# Varying a nanobody against ribosomal RNA small subunit methyltransferase E

A tryptophan in a loop is the landmark of this site on ribosomal RNA small subunit methyltransferase E from Clostridia. The binder was a 125-residue nanobody, and each variant was ranked against the incumbent, meaning the best design up to that point. Every structure and outcome here reflects a computed view of the interface, with nothing measured at the bench.

Target sequence: MPLFFIKETPVAGKVVKITGEDAHHISKVLRYKKGDIIEVSNGISYSGEGIIEEIDNKNNIIKVKIIKEEKDESGFTEITLFQAIPKGQKFDLIVQKNVEIGVKRIVPVFTKRIIPRYEEVKISDKIERWNKIAMEAAKQCKRKDIPLVEKPLNFQQLQEKIKNFDFFLVPWENEKSLTLKQVMNNIKKGEAQKIAIFIGPEGGFDEEEIKNCVEKGAIPLTLGKRILRTETAGFVVSTIMMYELADLGG

Starting nanobody: EVQLVESGGGVVQPGGSLRLSCAASGFTSPPIVEYWYRQAAGIERELIASIAKNGFLSYVDSVKGRFTISRDNSENTMYLQMNSLRAEDTGLYYCAKLVYRDPTEDEPNSLETYWGQGTLVTVSS

In silico complex, binder last:
Amino acid sequence: MPLFFIKETPVAGKVVKITGEDAHHISKVLRYKKGDIIEVSNGISYSGEGIIEEIDNKNNIIKVKIIKEEKDESGFTEITLFQAIPKGQKFDLIVQKNVEIGVKRIVPVFTKRIIPRYEEVKISDKIERWNKIAMEAAKQCKRKDIPLVEKPLNFQQLQEKIKNFDFFLVPWENEKSLTLKQVMNNIKKGEAQKIAIFIGPEGGFDEEEIKNCVEKGAIPLTLGKRILRTETAGFVVSTIMMYELADLGG
Amino acid sequence: EVQLVESGGGVVQPGGSLRLSCAASGFTSPPIVEYWYRQAAGIERELIASIAKNGFLSYVDSVKGRFTISRDNSENTMYLQMNSLRAEDTGLYYCAKLVYRDPTEDEPNSLETYWGQGTLVTVSS
Repeated sequence: MPLFFIKETPVAGKVVKITGEDAHHISKVLRYKKGDIIEVSNGISYSGEGIIEEIDNKNNIIKVKIIKEEKDESGFTEITLFQAIPKGQKFDLIVQKNVEIGVKRIVPVFTKRIIPRYEEVKISDKIERWNKIAMEAAKQCKRKDIPLVEKPLNFQQLQEKIKNFDFFLVPWENEKSLTLKQVMNNIKKGEAQKIAIFIGPEGGFDEEEIKNCVEKGAIPLTLGKRILRTETAGFVVSTIMMYELADLGG
Repeated sequence: EVQLVESGGGVVQPGGSLRLSCAASGFTSPPIVEYWYRQAAGIERELIASIAKNGFLSYVDSVKGRFTISRDNSENTMYLQMNSLRAEDTGLYYCAKLVYRDPTEDEPNSLETYWGQGTLVTVSS
């Protein structure tokens, strides 16, 4: 059963409209007809099943009557990925894969060792593109909530966010003793509603950056003896955290 | 000069308790993470407990529920309360601290781990 995102909240008995590219996909690619059932979501917390009531091919509009609704009340730990912006199109991959894993928020970060340089106008275009990638990844893996790729933070703004999390974790090559395994084993179930992971650029963190984060409450840790690439580190940590504290793995 | 000095080790019977202390002096910056390690004969040194700057406590499974790490910042002293001691707890116990060393006119900031000399704990009947 295919999933489509709508702006309205699906409520049983309500008729919603699907337009544009999704309407074309339903009628022309999937060749669905009146009476067929699809799944819809508002991209936040409500989803539902609906029966196609009308197909208007001329205007690319499909009317869907909602037959049942569901609200997500899981209460799983919310994971925010703070990711130093890497070279090239690596951030596209980071968005796509971390959406699939189940990360709640992705926050690009400017750090002192970031190589790419951005004009403010061009960063707005990248944010729009990254959020389109997030939406398409959510559709493909049938994730009902669309994670947000937020406006990039500079380092000062990131420091101000540390206190908003129950745990703010920083994988860092100079922490050689405290492991992610030990940290996860020592997080009590129910203590962690919001956890953040801060992943550095290819060149690693500047020492002042780490010192300031730790002073604000961040916990540095090691991922092991091998150094993971920036796009790999986020996947690994997010996967482990989703497995231990949320819904990954059943 | 920076120093870490452990004390409180000794001989104890199985099921007994000991309290280890790690007194710190000469530090000008607060630690990033503070640790207790142990080393049994013929085995590599093992991290057993840590306390992060924000107070997050971590223990390995073999000591969880029996050992408690704590610190008294006003006394610059870290503690390890060890209860329900077992023969396999025998070993040399070290404290350690990961600290930023302040720059000097000739040296930039550097990150260093400082170690104590160790205190011996023997658990035997």

Numbering runs sequentially along each chain, without an antibody scheme. In the starting model, the binder's CDR2 lay against the target's helix around Asn186 and strand around Ile219. CDR3 reached the target's landmark Trp172 and a second helix spanning Glu207 to Glu215, which CDR1 also touched.

## 1. Serine 58 to asparagine

Changing serine 58 to asparagine in CDR2 was predicted to disfavor binding strongly. The serine had rested against the target's Asn186 and hydrogen-bonded to it, whereas the variant could not be placed reliably. Asparagine can also form hydrogen bonds, so its extra length may have been the trouble. Ser58 stayed.

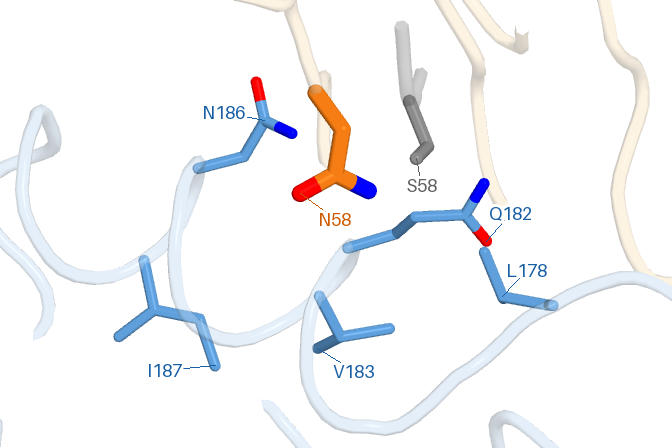
Serine 58 to asparagine, with the old side chain in gray, the new one in orange, and target residues including Gln182 and Asn186 in blue. Here and below, any dashes link polar atoms that lie close in one sampled model; some don't hold up in repeat predictions, and the text doesn't count them.

## 2. Leucine 98 to methionine

With leucine 98 changed to methionine in CDR3, the binder was expected to grip far more loosely than the incumbent. Leucine had only grazed the target's Trp172, Asn174 and Glu175, yet the variant had no convincing bound arrangement. Such faint contacts do not explain so large a drop. Leu98 was retained.

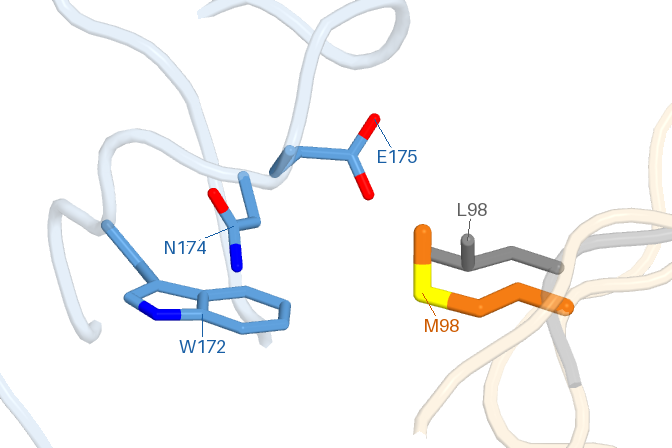
Leucine 98 to methionine, beside the target's Trp172, Asn174 and Glu175.

## 3. Serine 110 to threonine

Serine 110 to threonine, in CDR3, was computed to be about neutral for binding. Serine had brushed the target's Glu207, and threonine made no lasting contact. There was apparently little to lose here, and the edit was not carried forward.

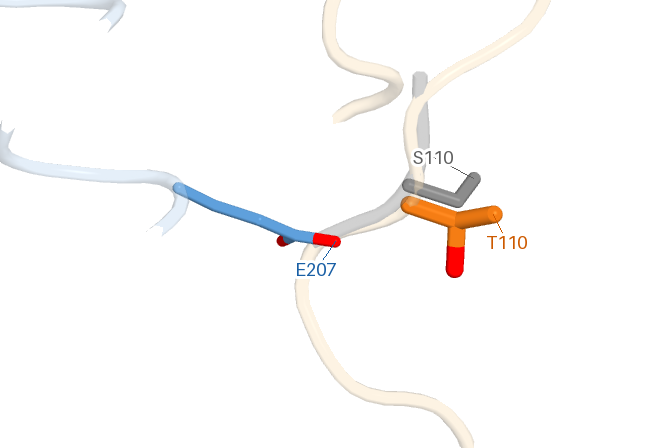
Serine 110 to threonine, near the target's Glu207.

## 4. Isoleucine 32 to leucine

Changing isoleucine 32 to leucine in CDR1 had little influence on predicted binding. Isoleucine had leaned on the target's Val214, and leucine reached Lys211 as well. Elsewhere, the binder's Tyr100 picked up the target's Glu208, and its Leu111 formed a backbone hydrogen bond to the target's Glu207. These additions brought no clear advantage, so the incumbent kept Ile32.

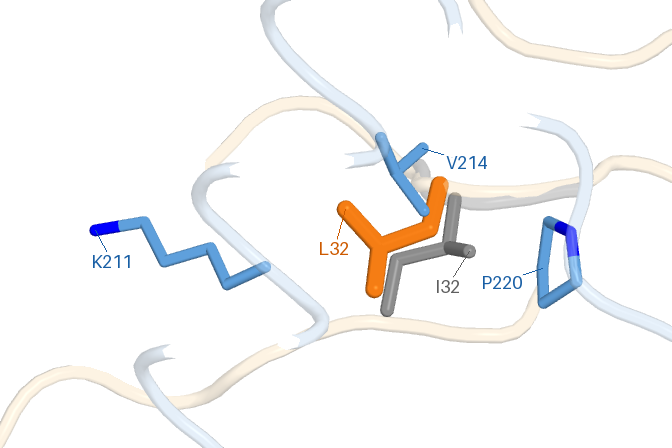
Isoleucine 32 to leucine, with the target's Lys211, Val214 and Pro220.

## 5. Alanine 52 to valine

Once alanine 52 was changed to valine in CDR2, the modelled grip was tighter than the incumbent's. Alanine had scarcely reached the target's Ile219, while valine sat against it. The added methyl groups probably filled a gap beside this nonpolar strand residue. The Val52 variant became the incumbent.

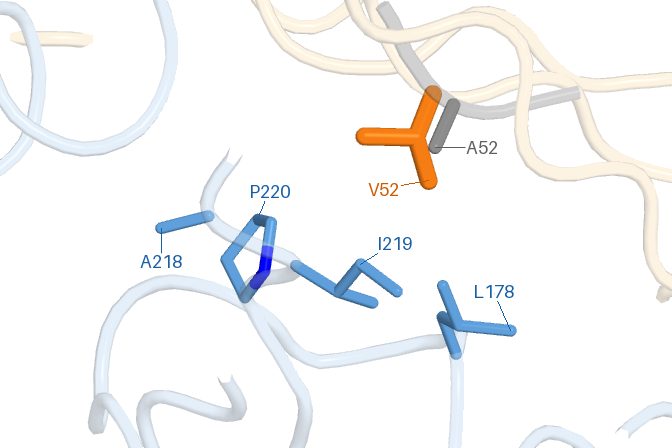
Alanine 52 to valine, among the target's Leu178, Ala218, Ile219 and Pro220.

## 6. Phenylalanine 56 to proline

Phenylalanine 56 to proline, in CDR2, was predicted to be highly detrimental to binding. The ring had nestled among the target's Phe167, Val183, Asn186, Ile187 and Ile219, a mostly hydrophobic patch, and without it no dependable complex emerged. Proline both removes bulk and constrains the backbone, and either effect could have mattered. Phe56 stayed.

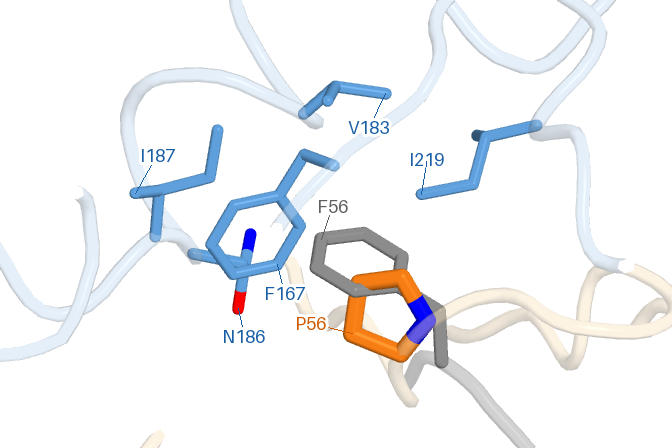
Phenylalanine 56 to proline, overlaid on the earlier design's pose, with target residues including Phe167, Val183 and Ile219.

## 7. Tyrosine 100 to aspartate

Changing tyrosine 100 to aspartate in CDR3 disfavored binding in the prediction. Tyrosine had lain across the target's Glu207 and Lys211. Aspartate kept only Lys211, though it formed a salt bridge there, and the binder's Lys53 lost touch with the target's Glu215. The charge pair seemingly could not replace the ring's broad surface, and nearby glutamates on that helix may have repelled the new acid. The edit was dropped.

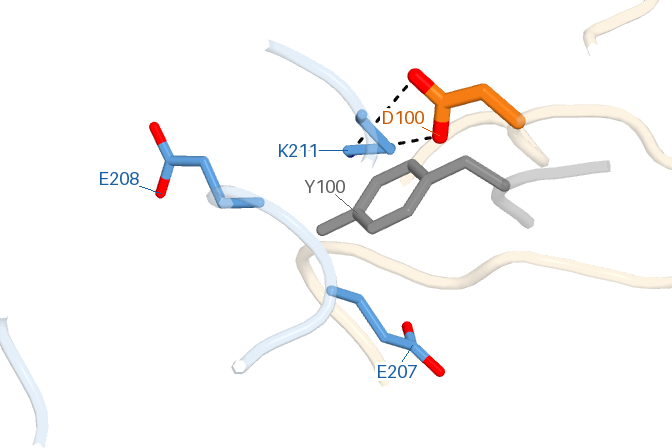
Tyrosine 100 to aspartate, facing the target's Glu207, Glu208 and Lys211.

## 8. Leucine 98 to threonine

With leucine 98 changed to threonine, the binder was expected to hold more loosely than the incumbent. In the incumbent, this CDR3 leucine now rested on the target's Trp172. Threonine had no consistent partner, although the binder's framework Leu47 gained contact with the target's Gln182. Since methionine had also fared poorly, leucine's particular shape probably mattered as well as its hydrophobicity. It remained in place.

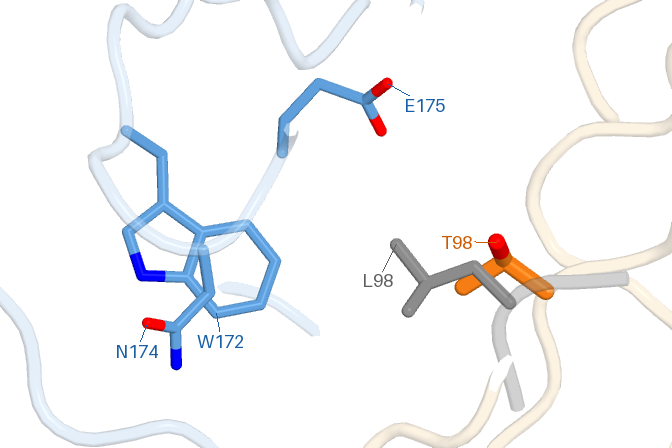
Leucine 98 to threonine, beside the target's Trp172, Asn174 and Glu175.

## 9. Phenylalanine 56 to leucine

Phenylalanine 56 to leucine was computed to be very harmful to binding. In place of the ring's fit between the target's Val183 helix and Ile219 strand, there was no trustworthy placement at all. Leucine is hydrophobic and lacks proline's backbone restriction, which suggests that the patch needed the size or flatness of the ring. The incumbent stood.

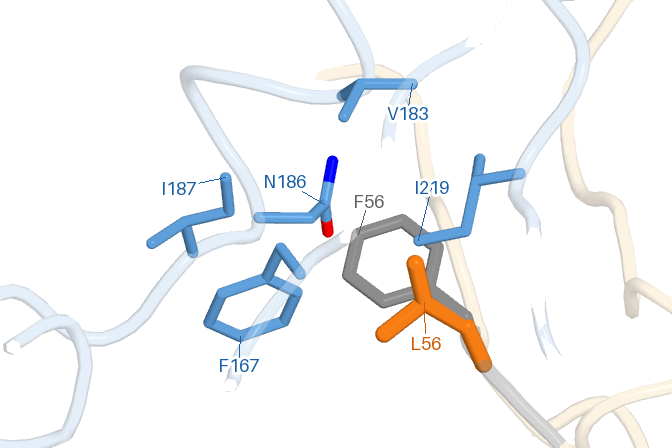
Phenylalanine 56 to leucine, overlaid on the earlier design's pose, with target residues including Phe167, Ile187 and Ile219.

## 10. Asparagine 109 to isoleucine

Changing asparagine 109 to isoleucine in CDR3 left predicted binding about where it was. Asparagine had skimmed the target's Glu207, whereas isoleucine lay against Glu208 and Lys211. A nonpolar side chain may earn little on such a charged stretch of helix. The edit was not kept.

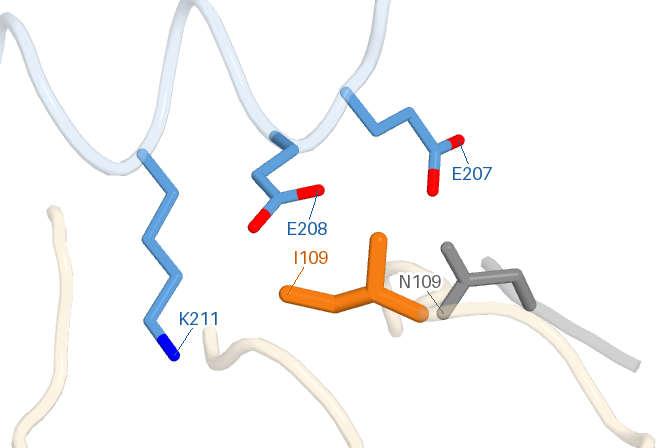
Asparagine 109 to isoleucine, near the target's Glu207, Glu208 and Lys211.

## 11. Phenylalanine 56 to aspartate

Once phenylalanine 56 was changed to aspartate, the expected grip was far weaker than the incumbent's. The binder again had no well-defined position on the target. Putting a carboxylate where the ring had met the target's Phe167, Val183 and Ile187 would presumably strip water from a charge while leaving the space underfilled. Phe56 was retained.

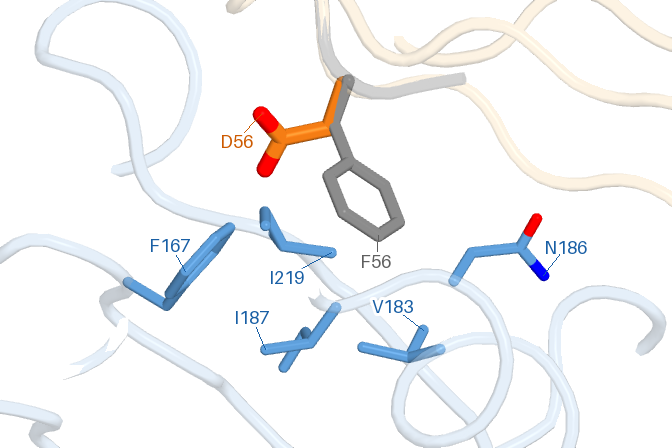
Phenylalanine 56 to aspartate, overlaid on the earlier design's pose, with target residues including Phe167, Val183 and Ile187.

## 12. Valine 52 to threonine

Valine 52 to threonine, in CDR2, was predicted to be severely detrimental to binding. Valine had pressed on the target's Ile219, and the variant yielded no credible complex. The two side chains have nearly the same shape, so the likely cause was a hydroxyl replacing a methyl group in nonpolar surroundings. Val52 stayed.

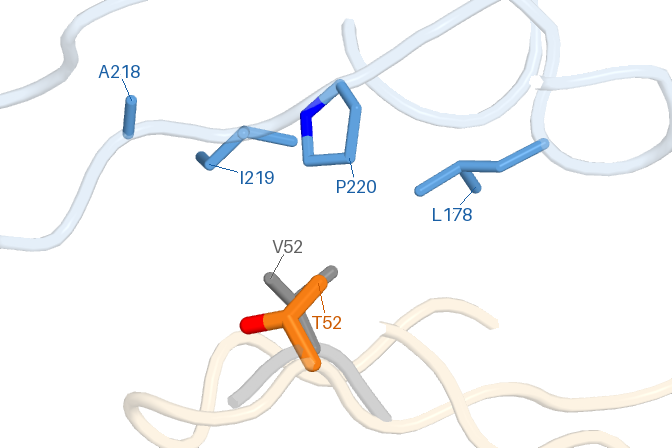
Valine 52 to threonine, among the target's Leu178, Ala218, Ile219 and Pro220.

## 13. Serine 58 to phenylalanine

Changing serine 58 to phenylalanine weighed heavily against computed binding. The edit removed the hydroxyl that had bonded to the target's Asn186, and the binder's placement became uncertain. Taken with the asparagine result, this suggested limited room at this CDR2 position. The incumbent was unchanged.

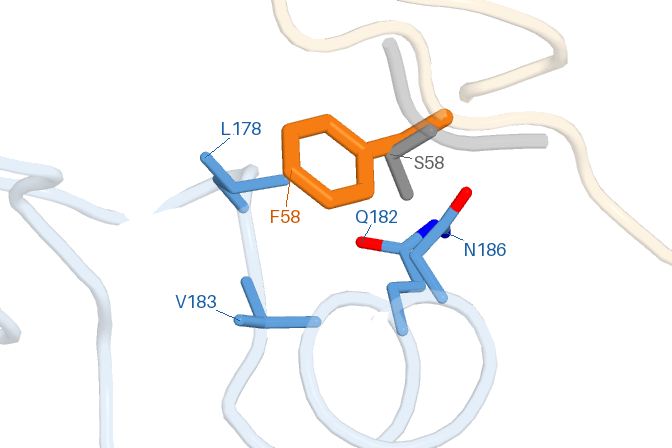
Serine 58 to phenylalanine, with the target's Leu178, Gln182, Val183 and Asn186.

## 14. Serine 58 to valine

With serine 58 changed to valine, the binder was predicted to hold more tightly than the incumbent. Valine gave up the hydrogen bond to the target's Asn186 but stayed against that residue and also reached Leu178 and Gln182. The bond was therefore dispensable in the model. A short, branched side chain plausibly filled a space that the longer asparagine and phenylalanine overran. This variant, carrying Val52 and Val58, became the incumbent.

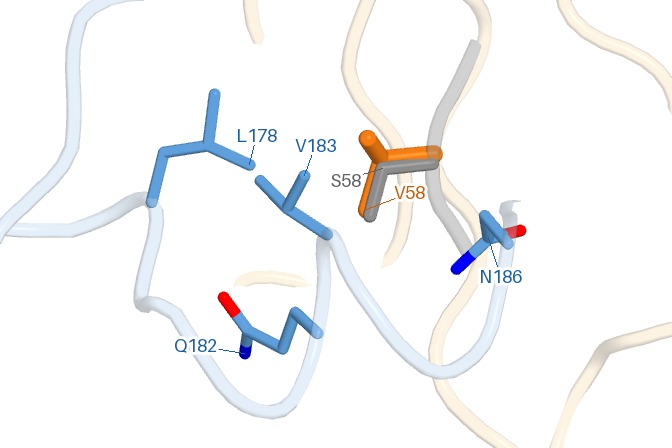
Serine 58 to valine, with the target's Leu178, Gln182, Val183 and Asn186.

## 15. Isoleucine 32 to leucine

Isoleucine 32 to leucine, now made alongside Val52 and Val58, was computed to be highly beneficial for binding, and it was kept. As before, this CDR1 leucine added the target's Lys211 to the existing Val214 contact, the binder's Tyr100 gained the target's Glu208, and its Leu111 made a backbone hydrogen bond to the target's Glu207.

This time Leu111 also met the target's Ile210. Meanwhile the binder's Lys53 left the target's Val214, and Tyr100 lost its hydrogen bond to the Glu207 backbone. These differences do not clearly explain why a previously neutral edit helped so much. Perhaps the valines in CDR2 seated the binder so that the adjustment along the second helix could pay off.

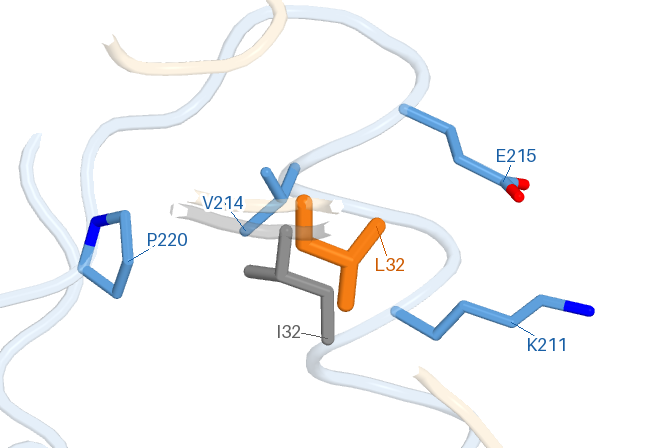
Isoleucine 32 to leucine, with the target's Lys211, Val214, Glu215 and Pro220.

## The resulting design and what the target wants

The best design overall combined Leu32, Val52 and Val58. It ranked far above the start, with a confidently predicted interface.

Final nanobody: EVQLVESGGGVVQPGGSLRLSCAASGFTSPPLVEYWYRQAAGIERELIASIVKNGFLVYVDSVKGRFTISRDNSENTMYLQMNSLRAEDTGLYYCAKLVYRDPTEDEPNSLETYWGQGTLVTVSS

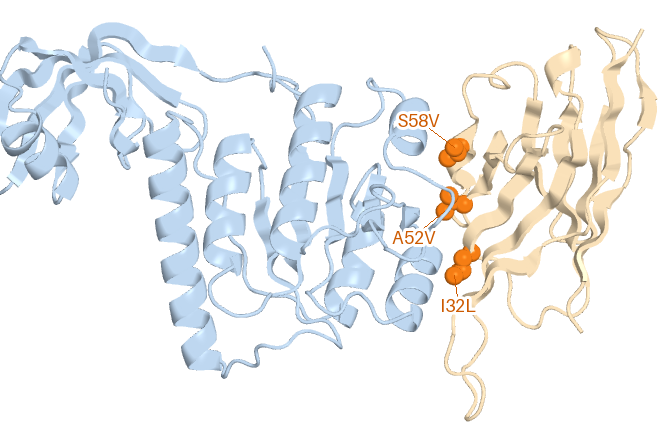
The whole final complex, with the target in pale blue, the binder in pale orange, and the binder's changed side chains, Leu32, Val52 and Val58, as orange spheres.

The predictions favor a hydrophobic core in the binder's CDR2: the Phe56 ring on the target's patch around Phe167 and Ile187, flanked by compact nonpolar side chains at 52 and 58. They also favor leucine at binder position 98 beside the target's Trp172, tyrosine at 100 along the charged helix and, with both valines present, leucine at 32. Hydrogen bonds from the binder's Tyr35, Tyr37, Asn54, Tyr59 and Lys64 appeared in both the starting and final models, though no variant tested them.

The edits to avoid, by the same predictions, are trading the ring at 56 for something smaller, putting a hydroxyl at 52, extending 58 beyond valine's reach, replacing Leu98 with methionine or threonine, and exchanging Tyr100 for an acid. The edits at 109 and 110 made little difference. Close nonpolar fit appears to count for more here than an individual hydrogen bond or salt bridge, and a neutral edit can be worth retrying after other parts of the interface have changed.